The binder covers a mostly helical surface of its target, a four helix bundle protein from Bacteroidota, where aromatic and aliphatic side chains lie among charged and small polar ones. All structures and binding effects described here come from prediction, not measurement.

Target: MRNFKELKIWQKGFQIAINCFRITETFPQQEKFGLALQINKSGVSIPSNIAEGSSRSSDKDYNRFIEIALGSSFELETQLLIAREVKYGNQELIGNTLAILTEEEKMITAFRETLTTAEKPQAKS

Starting minibinder: DIDYALYFEKKDGDYFIELRVYSDEFVYEGYAKEMAERIDKEAREFMKGMDVEIEVSVEKDEDGYYYVLVKLKSKTLEEFVLVNIFILVVAHQ

Computed backbone of the complex, before any changes:
């Protein structure tokens, strides 16, 4: 479990997940089972799938979970853009989280490319 | 295949999550119970030294499917999120 905590993609994913909970804690109560639920699920899914992938013995399985993490990041980006448009949550924190998320998406994509080459990646981002 | 729903609330300085873990295999109560027991055992070991409380149970939805219900309580959001991530890793075995 401790090995994945050294991955930059995981560290960013973890921060994104924390930010999501802080963003949604100020949402209107009617969104508790709506948009807030979706944001928190997508946010936690990013670091969770990176961690799960890192526990797998094959690069193919690792890549499958990294692909899920990337998909979750695109879902979250959409959800945060919606939250920003409707003025839910701390707008500065949403903006900062979107910037981190864009960087995370690029880093996950690059990391995934290393899993599909002939060289097996070390715990690098 | 594992899916989940995650309900979050902050109340009186405490953070609460309900995590509901779903699987097609959970049409059978025995599989849900096996998952619940594994989550309970492994999460409590992982949480040693953390200020996180956990309750794990098996519940039945209105469609007759079982799900694993995990309730977490903590004063620290970071430990809370970390435990949640760990539980999802266990569930994905």
């Amino acid at each position: 479990m401790r090995n994945f905590k050294e991955l930059k993609i995981w560290q960013k994913g973890f921060q994104i997940a924390i930010n999501c909970f802080r963003i949604t804690e100020t949402f209107p109560q009617q969104e508790k089972f709506g948009l807030a639920l979706q944001i928190n699920k997508s946010g936690v899914s990013i670091p969770s799938n990176i961690a799960e992938g890192s526990s797998r013995s094959s690069d193919k399985d690792y890549n499958r979970f990294i692909e899920i993490a990337l998909g979750s990041s695109f879902e979250l980006e959409t959800q945060l853009l919606i939250a920003r448009e409707v003025k839910y949550g701390n707008q500065e924190l949403i903006g900062n989280t979107l910037a981190i998320l864009t960087e995370e998406e690029k880093m996950i994509t690059a990391f995934r490319e290393t899993l599909t080459t002939a060289e097996k990646p070390q715990a690098k981002s | 295949d594992i899916d989940y729903a995650l309900y979050f609330e902050k109340k009186d300085g405490d953070y609460f999550i309900e995590l509901r873990v779903y699987s097609d295999e959970f049409v059978y109560e025995g599989y849900a119970k096996e998952m619940a027991e594994r989550i309970d055992k492994e999460a409590r070991e992982f949480m040693k030294g953390m200020d996180v409380e956990i309750e794990v149970s098996v519940e039945k939805d209105e469609d007759g499917y079982y799900y694993v219900l995990v309730k977490l309580k903590s004063k620290t959001l970071e430990e809370f999120v970390l435990v949640n991530i760990f539980i999802l890793v266990v569930a994905h075995q």

The 93-residue binder meets this surface mainly with its first strand and second helix. Each round makes substitutions in the incumbent, the best binder so far.

Round 1. Is p.His92Arg a predicted upgrade over the incumbent? His92, on the second helix, rests against target Glu52, and its backbone hydrogen-bonds to target Arg56.

Result: No, it's a sideways move. Arginine keeps the Glu52 contact and trades the Arg56 bond for one to target Ser48, perhaps an even exchange.

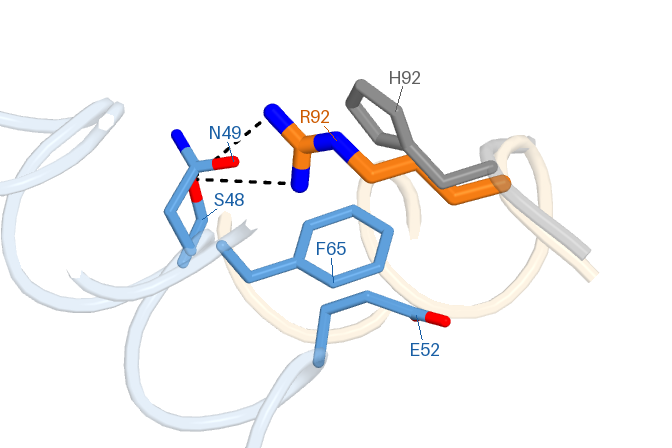
The p.His92Arg substitution near target Ser48 and Glu52, with the old side chain gray, the new one orange and target residues blue. In every panel, a dashed line is a polar contact in that particular model; the text goes by what most predictions agree on, which may be fewer bonds.

Round 2. Does p.Leu6Val + p.Glu78Ala strengthen predicted binding? Leu6, on the first strand, contacts target Phe21 and Val44. Glu78, on the second helix, lies against target Ile18 and forms a salt bridge with target Arg22.

Result: No, modelled binding gets weaker. Valine reaches only Phe21, while alanine loses the bridge and just grazes target Phe14 and Ile18. Either shortening could cost hydrophobic contact.

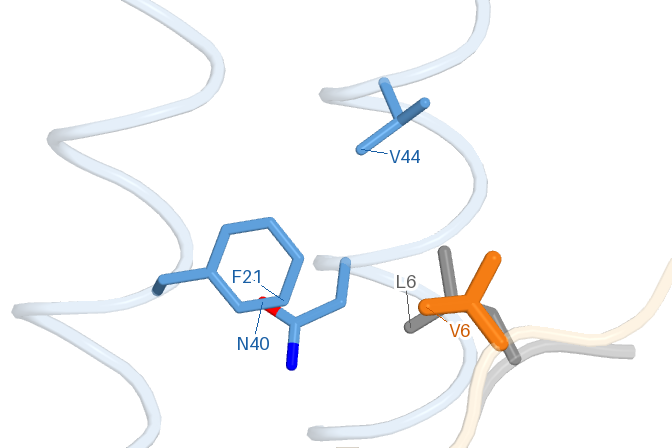
The p.Leu6Val substitution beside target Phe21 and Val44.

Round 3. Does p.Tyr7His favour predicted binding or disfavour it? Tyr7, on the first strand, leans on target Phe33 and Leu37.

Result: Neither, it seems. Histidine keeps both contacts, so a smaller ring apparently suffices.

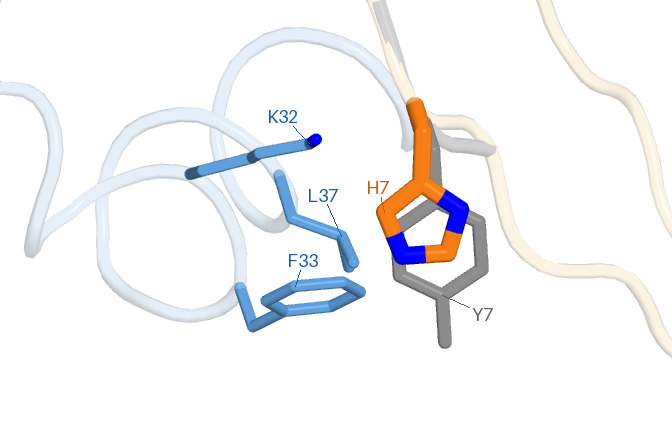
The p.Tyr7His substitution beside target Phe33 and Leu37.

Round 4. Is p.Tyr4Glu + p.Glu78Leu a computed upgrade? Tyr4, on the first strand, lies along target Lys41 and hydrogen-bonds with it through both backbone and side chain. Glu78 meets target Ile18 and Arg22.

Result: No, it's a downgrade. Glu4 keeps only its backbone bond, and Leu78 contacts target Phe14 instead of its former partners. Binder Asp3 also loses its salt bridge to Lys41, and binder Leu6 its contact with target Val44. The cost may be spread across both sites.

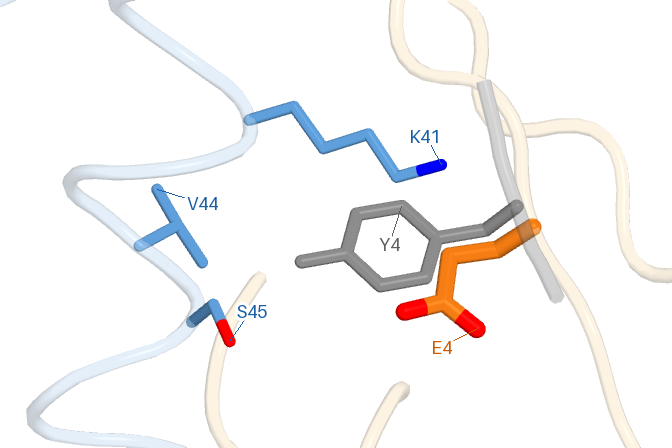
The p.Tyr4Glu substitution near target Lys41, Val44 and Ser45.

Round 5. Does p.Glu78Lys strengthen modelled binding? It reverses the charge that pairs with target Arg22, next to target Ile18.

Result: No, predicted binding stays about the same. Lysine's long carbon chain lies against target Phe14 and Ile18, suggesting that nonpolar contact can make up for the salt bridge.

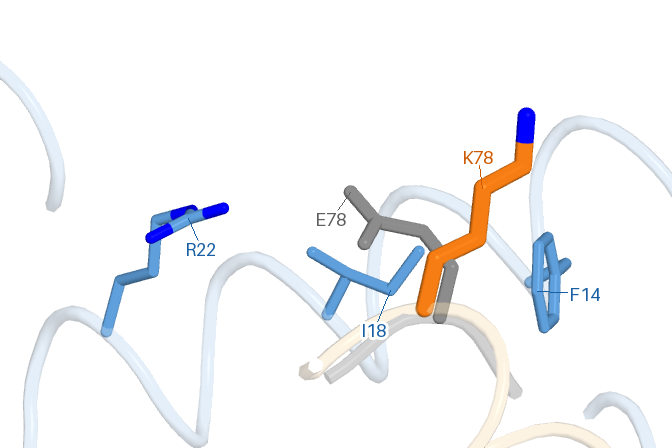
The p.Glu78Lys substitution among target Phe14, Ile18 and Arg22.

Round 6. Does p.Tyr4Phe + p.Gln93His favour computed binding or disfavour it? Tyr4 contacts and hydrogen-bonds to target Lys41, while Gln93, at the binder's tip, only brushes target Glu52.

Result: It favours it, and the pair joins the incumbent. Phe4 gives up the hydroxyl's bond but retains the packing and its own backbone bond. His93 hydrogen-bonds to target Glu52 and Ser55. Those new bonds are a plausible cause, though neither substitution is tested alone.

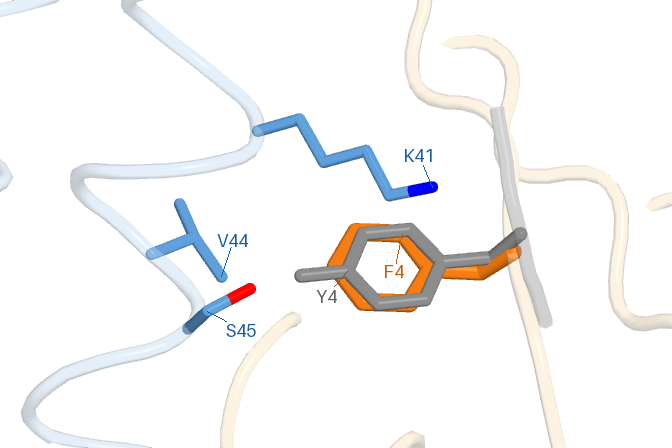
The p.Tyr4Phe substitution near target Lys41, Val44 and Ser45.

Round 7. Is p.Glu78Ala alone a predicted upgrade? It trims the side chain that meets target Ile18 and Arg22.

Result: No, it's a downgrade. Alanine hardly reaches target Phe14 or Ile18. Since lysine is tolerated without the salt bridge, lost contact with Ile18 is the likelier cause. This substitution could also account for round 2.

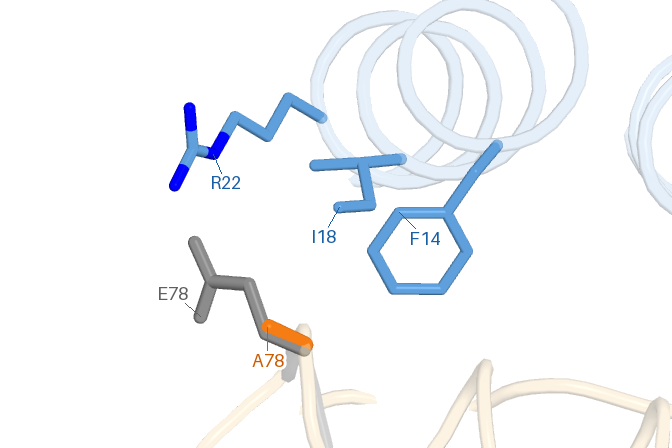
The p.Glu78Ala substitution among target Phe14, Ile18 and Arg22.

Round 8. Does p.Glu9Gln strengthen predicted binding? In the incumbent, Glu9 of the first strand forms a salt bridge with target Lys32.

Result: No, modelled binding is about level. Glutamine makes no lasting target contact, so the bridge probably contributes little, as is common for exposed ion pairs.

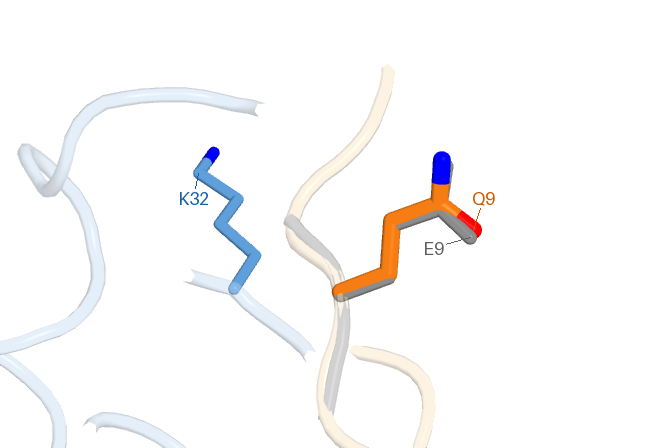
The p.Glu9Gln substitution near target Lys32.

Round 9. Does p.Glu78Lys + p.Val89Ala favour modelled binding or disfavour it? Glu78 meets target Ile18 and Arg22, and Val89, on the second helix, sits against target Ala51.

Result: It disfavours it. Lys78 again contacts target Phe14 and Ile18, while Ala89 leaves Ala51 and only skims target Glu52. Lysine is neutral on the earlier incumbent, so suspicion falls on the alanine.

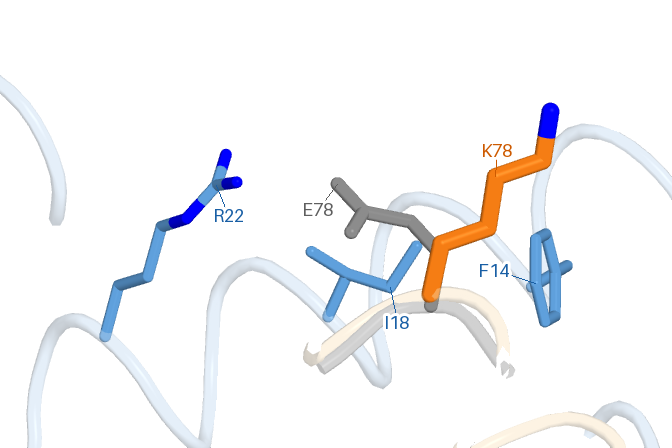
The p.Glu78Lys substitution among target Phe14, Ile18 and Arg22.

Round 10. Is p.Val89Glu + p.His93Phe a computed upgrade? Val89 touches target Ala51, and His93 hydrogen-bonds to target Glu52 and Ser55.

Result: No, it's a downgrade. Glu89 brings a negative charge close to Glu52, and Phe93 rests on Ser55 without either hydrogen bond. Repulsion, lost bonds or both could be responsible.

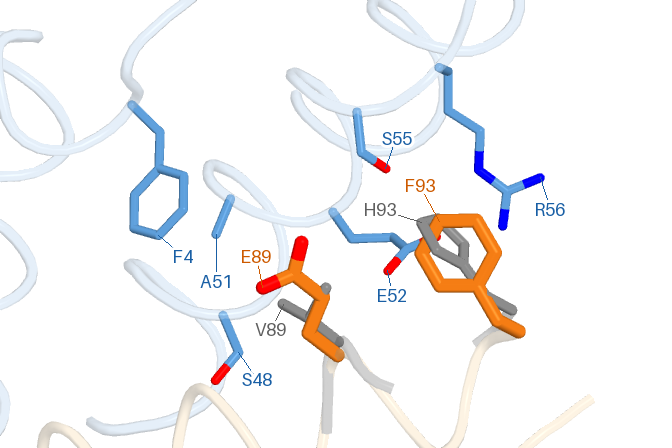
The p.Val89Glu + p.His93Phe substitutions near target Ala51, Glu52 and Ser55.

Round 11. Does p.Ile85Ala strengthen predicted binding? Ile85, on the second helix, nestles among target Phe14, Pro47 and Ser48.

Result: No, computed binding gets far weaker. Alanine keeps only Ser48, adding a backbone hydrogen bond to it, and binder Val89 gains contact with target Glu52. These apparently cannot replace the hydrophobic bulk against Phe14 and Pro47.

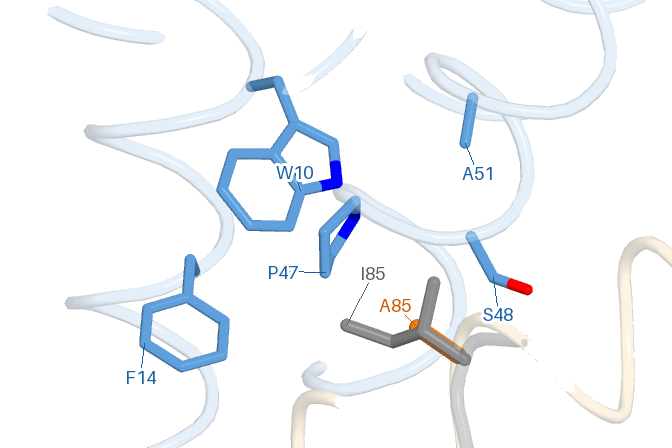
The p.Ile85Ala substitution among target Phe14, Pro47 and Ser48.

Round 12. Does p.Asp3Glu + p.Glu78Phe favour predicted binding or disfavour it? Asp3, on the first strand, forms a salt bridge with target Lys41, and Glu78 meets target Ile18 and Arg22.

Result: It strongly disfavours it. Glu3 scarcely meets Lys41 despite keeping the charge. Phe78, like leucine, contacts target Phe14 but not Ile18. Either loss may matter, and their shares are unknown.

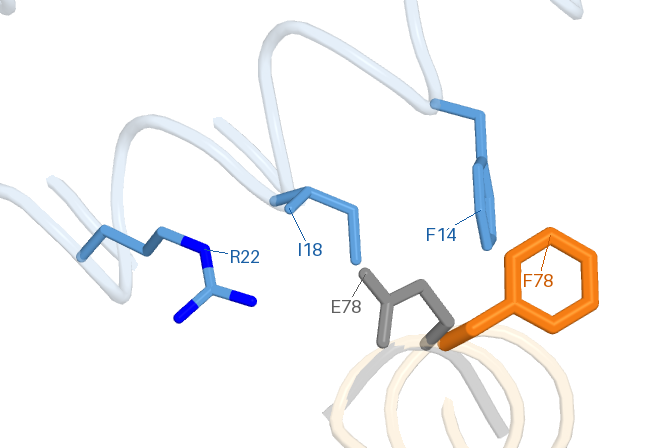
The p.Glu78Phe substitution among target Phe14, Ile18 and Arg22.

Round 13. Is p.Lys10Asn + p.Val89Asn a modelled upgrade? Lys10, on the first strand, pairs with target Glu25, and Val89 touches target Ala51.

Result: No, it's a sideways move. Both asparagines make only glancing contacts, and binder Leu88 loses touch with target Ser48. The salt bridge and the valine both seem dispensable, though the contacts do not explain why this pair fares better than the one containing Ala89.

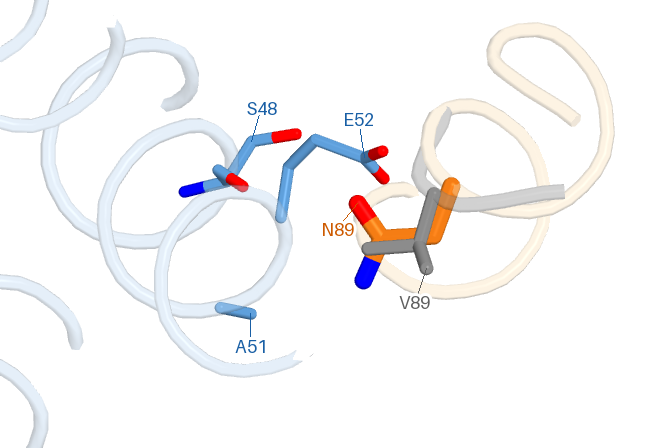
The p.Val89Asn substitution near target Ser48, Ala51 and Glu52.

Round 14. Does p.Phe4Trp + p.Leu88Thr strengthen computed binding? Phe4 lies along target Lys41 with a backbone hydrogen bond, and Leu88, on the second helix, rests on target Ser48.

Result: No, predicted binding weakens. Tryptophan keeps the Lys41 contacts and adds target Val44 and Ser45, while threonine hydrogen-bonds to Ser48. However, binder Leu6 loses Val44, perhaps crowded out by the larger ring. Neither substitution can be singled out.

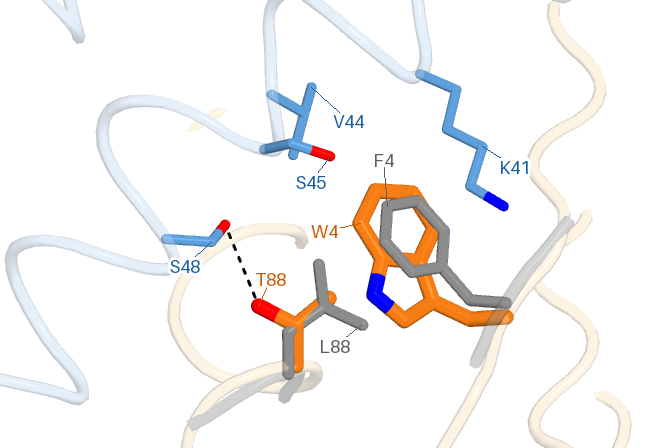
The p.Phe4Trp + p.Leu88Thr substitutions near target Lys41, Val44, Ser45 and Ser48.

Round 15. Does p.His92Tyr favour predicted binding or disfavour it? His92 contacts target Glu52, with a backbone hydrogen bond to target Arg56.

Result: It favours it, and Tyr92 joins the incumbent. The Arg56 bond goes, but tyrosine lies across target Ser48 and Glu52. Arginine reaches the same two without a gain in round 1, so the broad, flat ring may be what helps.

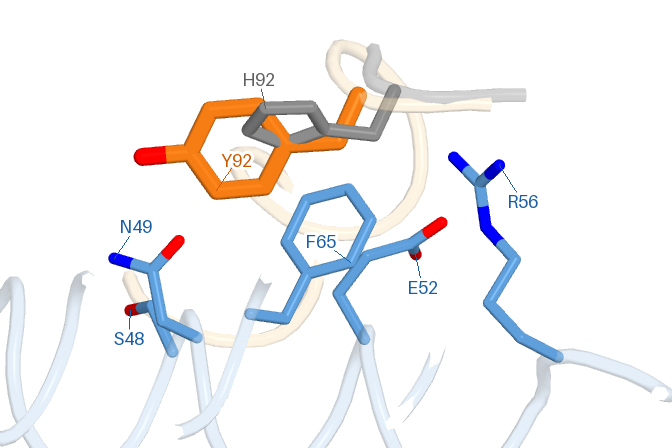
The p.His92Tyr substitution near target Ser48, Glu52 and Arg56.

Round 16. Is p.Tyr31Lys + p.Val81Ala a predicted upgrade? Tyr31, on the first helix, has no lasting target contact. Val81, on the second, touches target Phe14, Ile18 and Phe21.

Result: No, it's a sideways move. Lys31 also makes no lasting contact, and Ala81 keeps only Phe14. The contacts do not explain why this loss is tolerated.

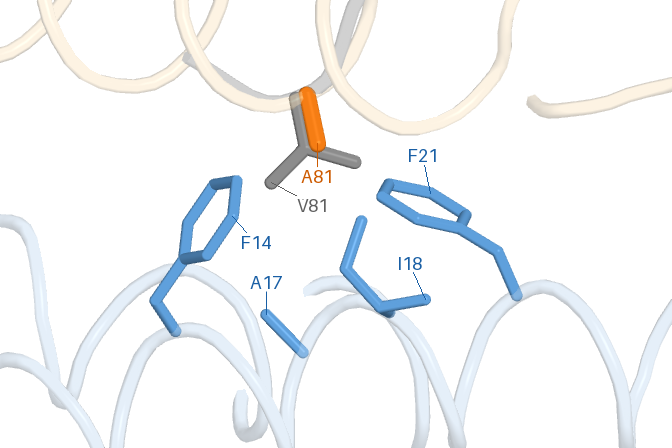
The p.Val81Ala substitution among target Phe14, Ile18 and Phe21.

The best design carries p.Tyr4Phe + p.His92Tyr + p.Gln93His. It is predicted to bind far better than the start, with a confidently modelled interface.

Final minibinder: DIDFALYFEKKDGDYFIELRVYSDEFVYEGYAKEMAERIDKEAREFMKGMDVEIEVSVEKDEDGYYYVLVKLKSKTLEEFVLVNIFILVVAYH

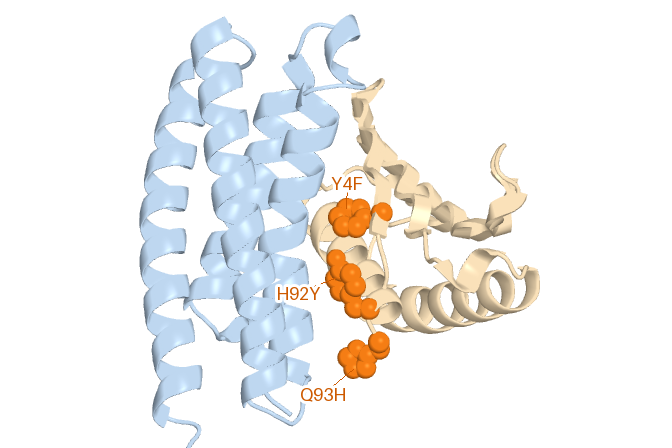
The final complex, with the target pale blue, the binder pale orange and side chains that differ from the start as orange spheres.

The predictions favour hydrophobic bulk at binder position 85, against target Phe14 and Pro47, and a side chain at 78 that reaches target Ile18, as glutamate and lysine do. The final model lacks the salt bridge to target Arg22 altogether. Binder Leu6, Phe8, Ile17, Leu77, Val81 and Leu82 complete the nonpolar contact around target Phe14 and Phe21, though none is tested alone.

At one end, the predictions favour binder Tyr92 over target Ser48 and Glu52. With less certainty, they favour a hydrogen-bonding His93 beside it, and binder Asp3 and Phe4 at target Lys41. Binder positions 7, 9 and 10 appear more forgiving. The clearest thing to avoid is alanine at 78 or 85. Leucine or phenylalanine at 78, alanine or glutamate at 89, and glutamate or tryptophan at 4 are also suspect, though each appears only in paired substitutions.